The target is a phage head closure protein from Hyphomicrobiales.

Target sequence: MTAIGDFRHRLALQAADEIEDGAGGVTRSWVTLGQVWSAIEPLSLGDRLSSDKRLGLLTHRILLRHRTDVTLSHRFVLGSRIFSIRAVRDPDERERLLECPLRQQLCVPRSMAR

Starting binder sequence: SLNLTEMYEIMKEKMREIRKEVGDKLPGMPFSEIMQRLMDKAQDFPDLAAREEFREIASNYIEMLLNQ

Modelled complex:
């Protein structure tokens, strides 16, 4: 994993907010909190087959500088690609890095209510 | 220093205050006025970079709100 030490992708970190519509319902909207420099890479076939089944299907992992404010309720976006966060961990327990296994949405939602 | 999630929560708190103050005027209020009111309420930043990060979050939130 030494190749991850070069954080060259800027991903948008987004938070969900539930917004009341005028019809008495609630829609979920996403607000970009900021851009985060990160290393993102697709999982190999072996890694995808050996992933923890409790996390569901994983497609990618991301590495960024350590921080405490990223949760499963956030998501990452790179251009048109949307990544749900399946876990958040400190991979070496040294408070230097944050690793997030991700699932890219395979069917990108059409530009409705997102 | 403040992280992005903390800034977002502060921004939402200040937006609730603005809603209470302006009430039914808010739906017709232009982006620039909402932004000015919000930035006026959120003055306590450690440096200019933090202030600009807050402004960016606020801008994204106001755009989302007005595009409802």
């Amino acid at each position: 994993m030494t190749a991850i030490g070069d954080f060259r992708h800027r991903l948008a970190l987004q938070a969900a907010d539930e917004i009341e519509d005028g019809a008495g319902g609630v829609t979920r909207s996403w607000v970009t909190l900021g851009q985060v420099w990160s290393a993102i890479e697709p999982l190999s076939l072996g890694d995808r087959l050996s992933s923890d089944k409790r996390l569901g299907l994983l497609t990618h992992r991301i590495l960024l500088r350590h921080r405490t404010d990223v949760t499963l309720s956030h998501r990452f976006v790179l251009g048109s690609r949307i990544f749900s966060i399946r876990a958040v961990r400190d991979p070496d327990e040294r408070e230097r890095l944050l690793e997030c296994p991700l699932r890219q949405q395979l069917c990108v939602p059409r530009s409705m209510a997102r | 220093s403040l992280n992005l999630t903390e800034m977002y929560e502060i921004m939402k708190e200040k937006m609730r205050e603005i809603r209470k103050e302006v009430g039914d005027k808010l739906p017709g209020m232009p982006f620039s006025e909402i932004m000015q009111r919000l930035m006026d309420k959120a003055q306590d930043f450690p440096d200019l970079a933090a202030r600009e990060e807050f402004r960016e979050i606020a801008s994204n939130y106001i755009e989302m709100l007005l595009n409802q």

All structures and outcomes described here come from computational modelling and have not been tested experimentally.

## Round 1: Y8F

With Y8F in binder helix 1, computed binding rises sharply. The starting binder has no reliable placement, whereas F8 settles against target strand residues A15, A16, V31 and L33. This nonpolar patch probably suits a ring without tyrosine's hydroxyl, which is costly to bury. The variant becomes the working design.

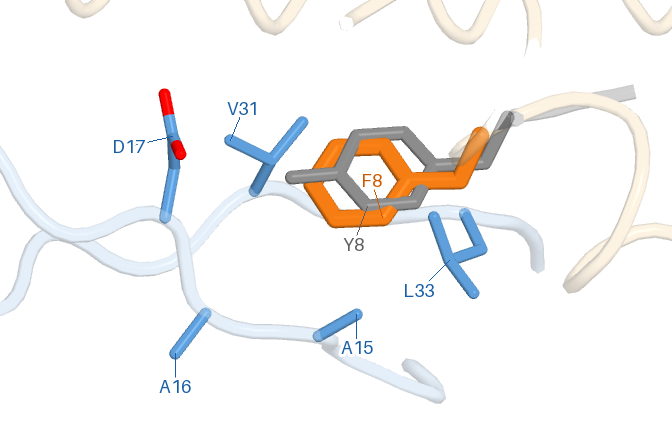
Y8F near target A15, A16, D17, V31 and L33, with the old side chain gray, the new one orange and target residues blue. These views use one predicted model apiece and draw its polar contacts as dashes; the discussion ignores those that don't recur across predictions.

## Round 2: L4E

L4E, also in helix 1, greatly decreases predicted affinity and is discarded. L4 rests on target L33 and hydrogen-bonds through its backbone to target loop residue D69, but the variant has no dependable position. Trading a nonpolar contact for a charge may be costly in this particular sequence.

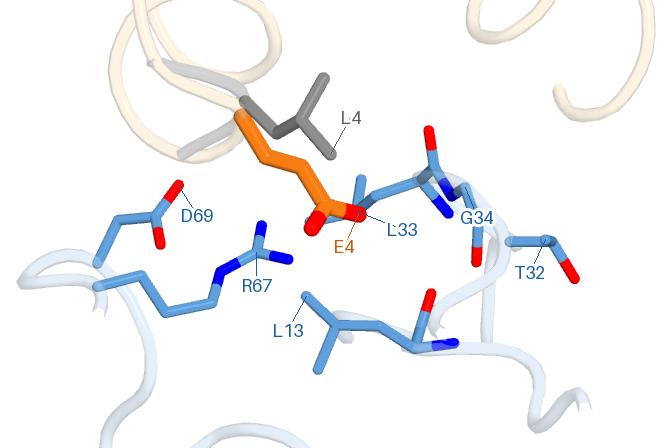
L4E, overlaid on the earlier pose, near target L33, R67 and D69.

## Round 3: S1P and L4E

Pairing S1P with L4E makes the binder much less likely to bind, by the model. S1, in the N-terminal loop, has no lasting target contact, and the complex is again unresolved. Proline evidently fails to rescue L4E, and neither substitution is kept.

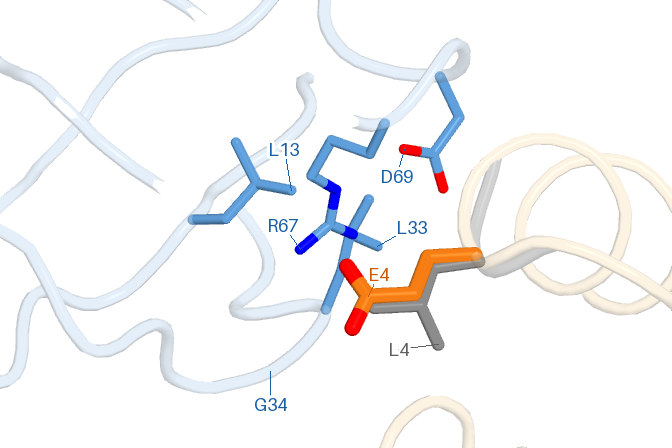
L4E from this pair, overlaid on the earlier pose, near target L33, R67 and D69.

## Round 4: E13R

E13R in helix 1 leaves computed binding essentially unchanged. Neither side chain steadily touches the target, which may explain why reversing the charge matters so little. The working design retains E13.

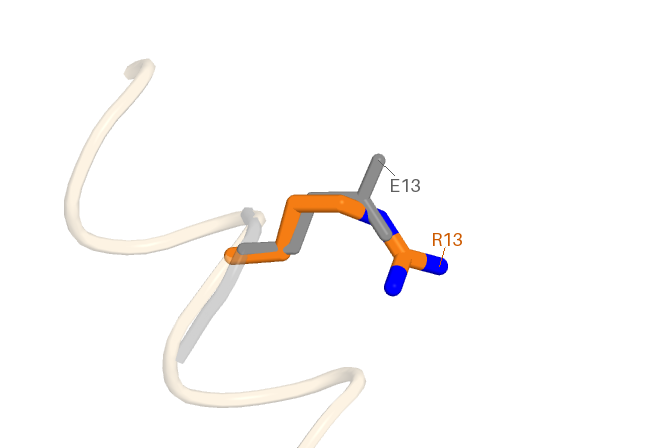
E13R, with no target residue close enough to draw.

## Round 5: K12Q

K12Q is expected to reduce affinity greatly. K12, in helix 1, lies against target strand residue D17, and with glutamine the model cannot place the binder reliably. A positive charge beside this aspartate plausibly matters, so lysine stays.

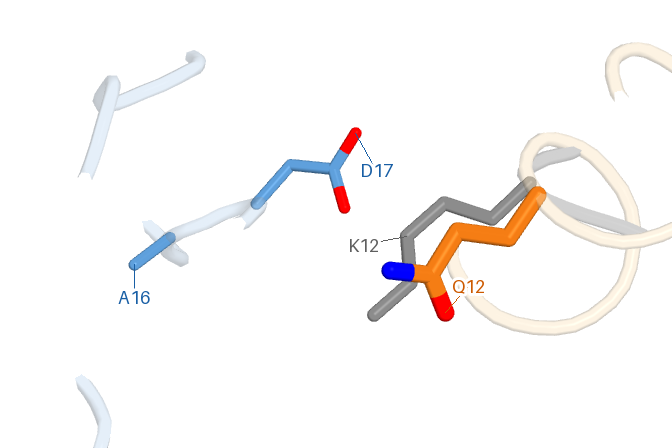
K12Q, overlaid on the earlier pose, near target A16 and D17.

## Round 6: K12R

Predicted affinity decreases with K12R. Arginine preserves the contact with target D17 and adds a salt bridge, but binder T5 loses its hydrogen bond to target H74. Charge alone seems insufficient, and the bulkier group may shift the helix. The substitution is dropped.

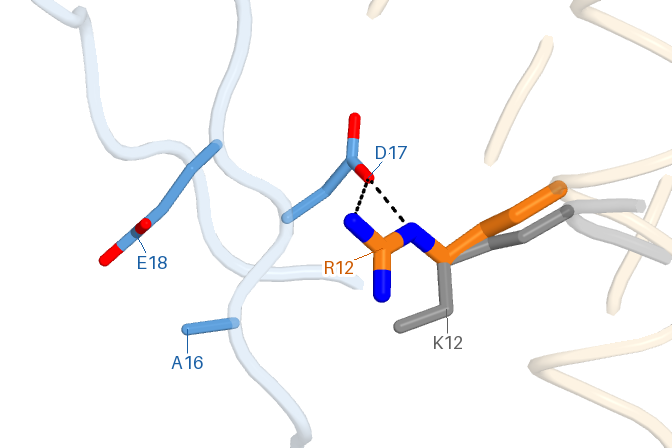
K12R near target A16, D17 and E18.

## Round 7: L4I and F8Y

Together, L4I and F8Y send computed binding far down, and both are discarded. I4 retains leucine's contacts, while Y8 touches target A15, V31 and L33 but no longer A16. Binder K12 gains a salt bridge to target D17, yet hydrogen bonds from binder T5 and Q68 to target H74 and S29, respectively, disappear. Round 1 makes the hydroxyl a suspect, although isoleucine may contribute.

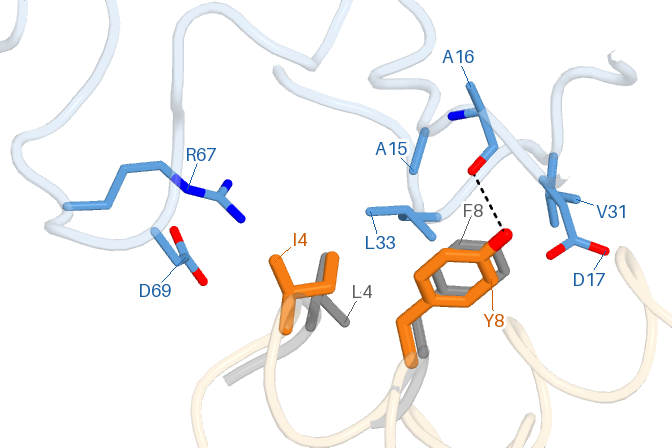
F8Y and L4I near target A15, A16, V31, L33 and D69.

## Round 8: L4F

L4F is expected to hurt binding. Phenylalanine keeps leucine's contacts with target L33 and D69 and also reaches G34 and R67. The broader contact does not explain the decline, though a rigid ring may fit awkwardly between strand and loop. The working design is unchanged.

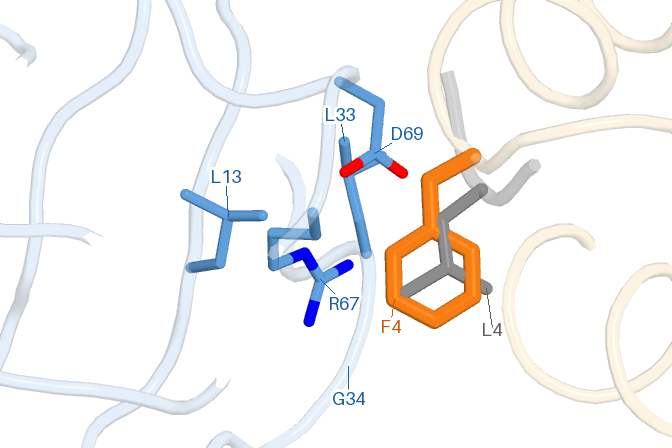
L4F near target L33, G34, R67 and D69.

## Round 9: M64D

M64D in helix 3 causes a large fall in predicted affinity and is set aside. Methionine lies across target strand residues I19 and S29, whereas the aspartate variant finds no convincing placement. A short, charged side chain is probably a poor partner for nonpolar I19.

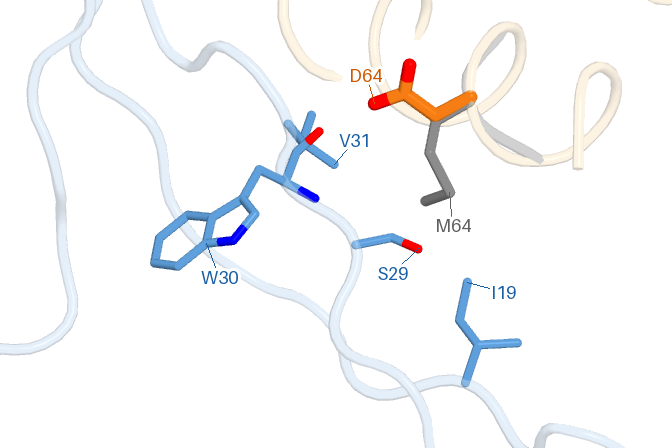
M64D, overlaid on the earlier pose, near target I19, S29, W30 and V31.

## Round 10: M64S

With M64S, computed binding goes down. Serine only grazes target S29 and W30 and loses I19. The decline is milder than with aspartate, suggesting that lost nonpolar reach is one cost and added charge another. Methionine stays.

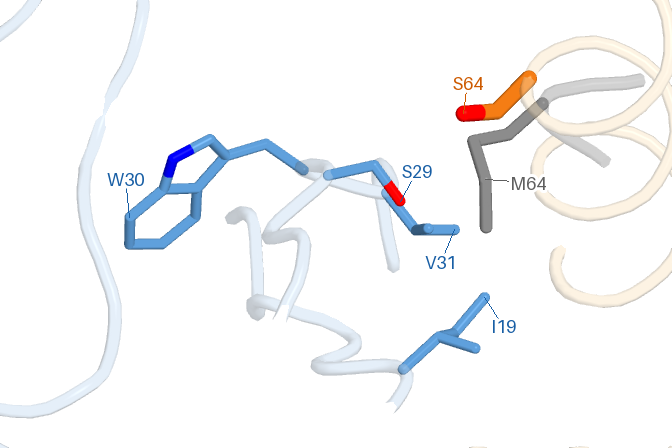
M64S near target I19, S29, W30 and V31.

## Round 11: L4E and F31H

Combining L4E with F31H in helix 2 increases predicted affinity. E4 keeps the contact with target L33 and the backbone hydrogen bond to D69, and forms a salt bridge with target R67, despite the like charge of D69 nearby. Binder T5 gains a backbone hydrogen bond to target D69, while binder N60 and M64 gain contacts with target T32 and V31, respectively.

Since L4E alone is strongly unfavorable, F31H makes the difference in this pairing. Binder position 31 has no steady target contact before or after, so its effect is presumably indirect, and F31H is not tested alone. Both substitutions enter the working design.

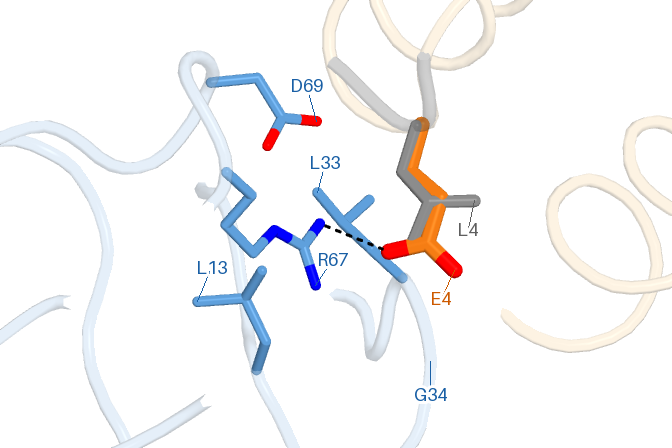
L4E from this pair near target L33, R67 and D69.

## Round 12: N3S and N60Q

The model makes binding far less likely with N3S and N60Q, and neither is kept. N3, in the N-terminal loop, touches target D69, while N60 in helix 3 rests on target T32 and hydrogen-bonds to its backbone. The variant cannot be positioned reliably. Shortening one polar side chain or lengthening the other could spoil these contacts, but their effects cannot be separated.

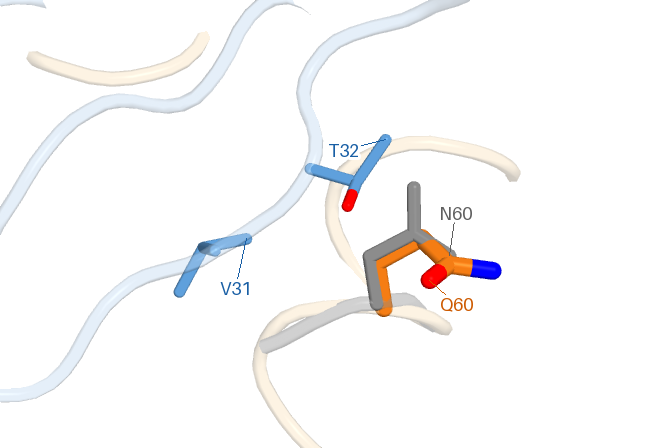
N60Q near target V31 and T32.

## Round 13: D40N

D40N in helix 2 is expected to enhance affinity and joins the working design. Neither residue makes a lasting target contact. Elsewhere, binder E4 loses its backbone hydrogen bond to target D69, and binder N60 no longer rests against target T32. The contacts therefore do not account for the gain, which might reflect the removal of a negative charge.

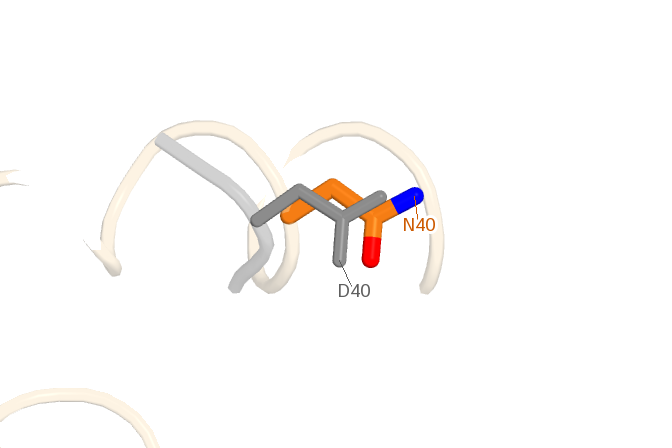
D40N, with no target residue close enough to draw.

## Round 14: E4K and F8V

Computed binding drops steeply with E4K and F8V, and both are discarded. The model no longer finds a dependable binding arrangement. Lysine would put a positive charge beside target R67, and valine would cover less of the patch around target A15 and V31. Either could be responsible.

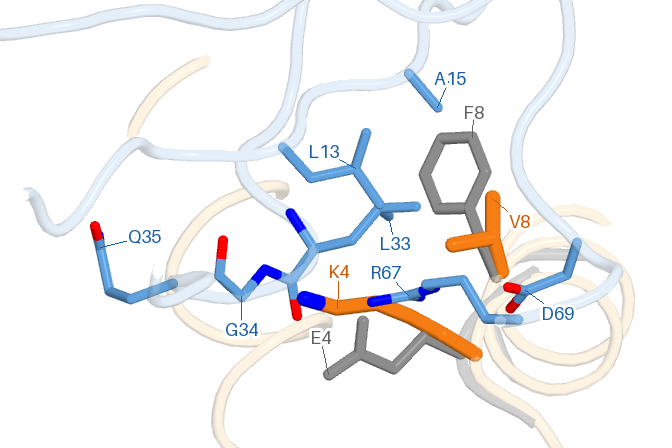
F8V and E4K, overlaid on the earlier pose, near target A15, L33, R67 and D69.

## Round 15: R19D

R19D in helix 1 is expected to hurt binding severely. Arginine only brushes target D17, but with aspartate the binder adopts another pose, in which D19 meets target L45. Repulsion from D17 may disfavor the original arrangement, so R19 remains.

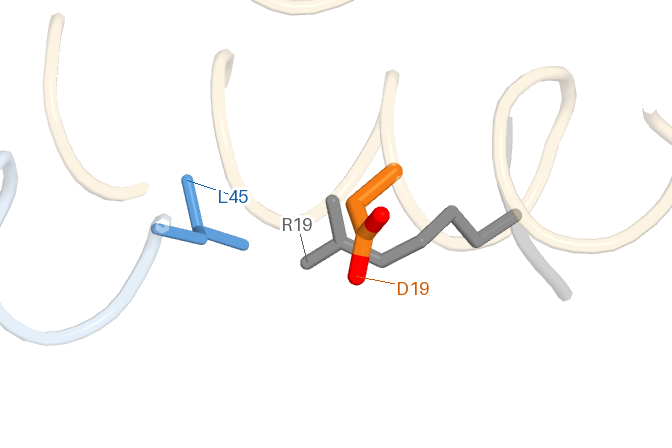
R19D near target L45, with the old binder overlaid on the new pose.

## Round 16: I57L

Predicted affinity falls with I57L in helix 3. Both isomers touch target L33, but binder T5 loses its backbone hydrogen bond to target D69. The different branching may subtly alter how the helices sit. The working design keeps isoleucine.

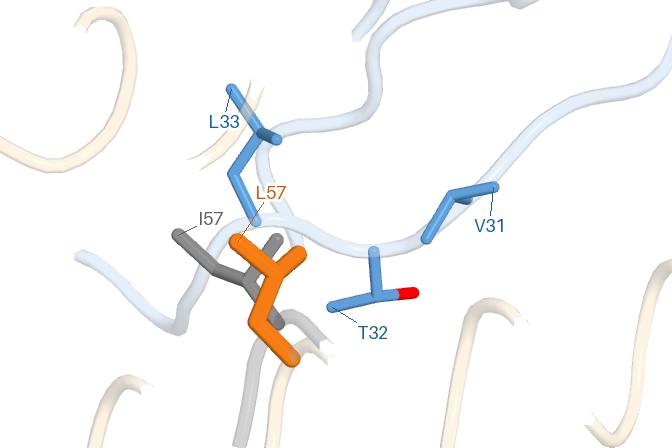
I57L near target V31, T32 and L33.

## Round 17: F8W and I57A

F8W with I57A is expected to reduce affinity, and the pair is not adopted. W8 retains phenylalanine's contacts and adds target D17, while A57 still touches target L33. However, binder N3 loses its contact with target D69, binder T5 loses two backbone-mediated hydrogen bonds to it, and binder E4 comes close to its like charge. The larger ring, the smaller residue at 57, or both may displace the start of helix 1.

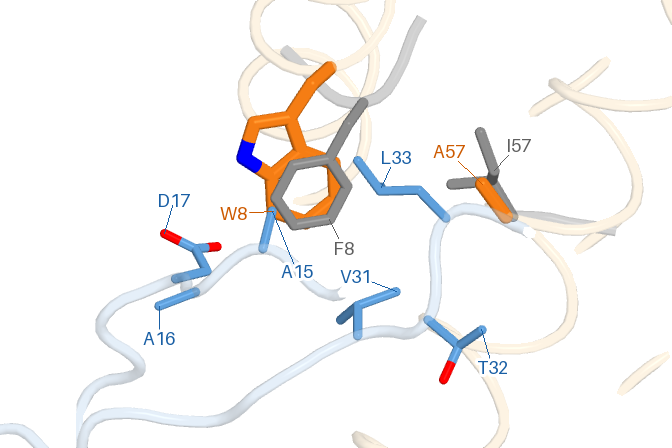
F8W and I57A near target A15, A16, D17, V31 and L33.

## What the predictions favor

The best design is that of round 13, carrying L4E, Y8F, F31H and D40N. It has a well-defined modelled interface and far higher predicted affinity than the start.

Final binder sequence: SLNETEMFEIMKEKMREIRKEVGDKLPGMPHSEIMQRLMNKAQDFPDLAAREEFREIASNYIEMLLNQ

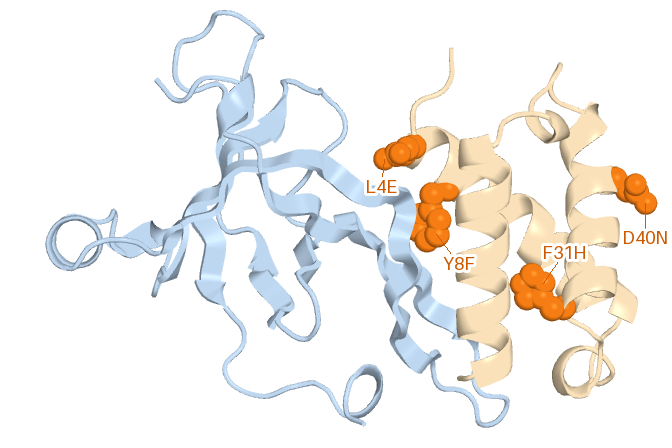
The final complex, with the target pale blue, the binder pale orange and side chains that differ from the start shown as orange spheres.

The predictions favor nonpolar side chains on helices 1 and 3 covering the target's strands: phenylalanine at 8 against A15, A16, V31 and L33, isoleucine at 57 against L33, and methionine at 64 across I19, S29 and V31.

Polar contacts border this core. Binder N3 and T5 engage target D69, and T5 also hydrogen-bonds to target H74. Binder N60 bonds to the backbone of target T32, while binder K12 and Y61 meet target D17, although T5 and Y61 are never varied. Glutamate at binder position 4 pairs with target R67 but is favored only alongside H31, which, like N40, appears to act without steady target contact.

The model disfavors tyrosine at binder position 8, short polar residues at 64, leucine at 57, phenylalanine at 4, glutamine or arginine at 12, and aspartate at 19. An added contact or salt bridge does not by itself ensure higher predicted affinity, and several of the poorer variants give up hydrogen bonds between binder T5 and the target's loops.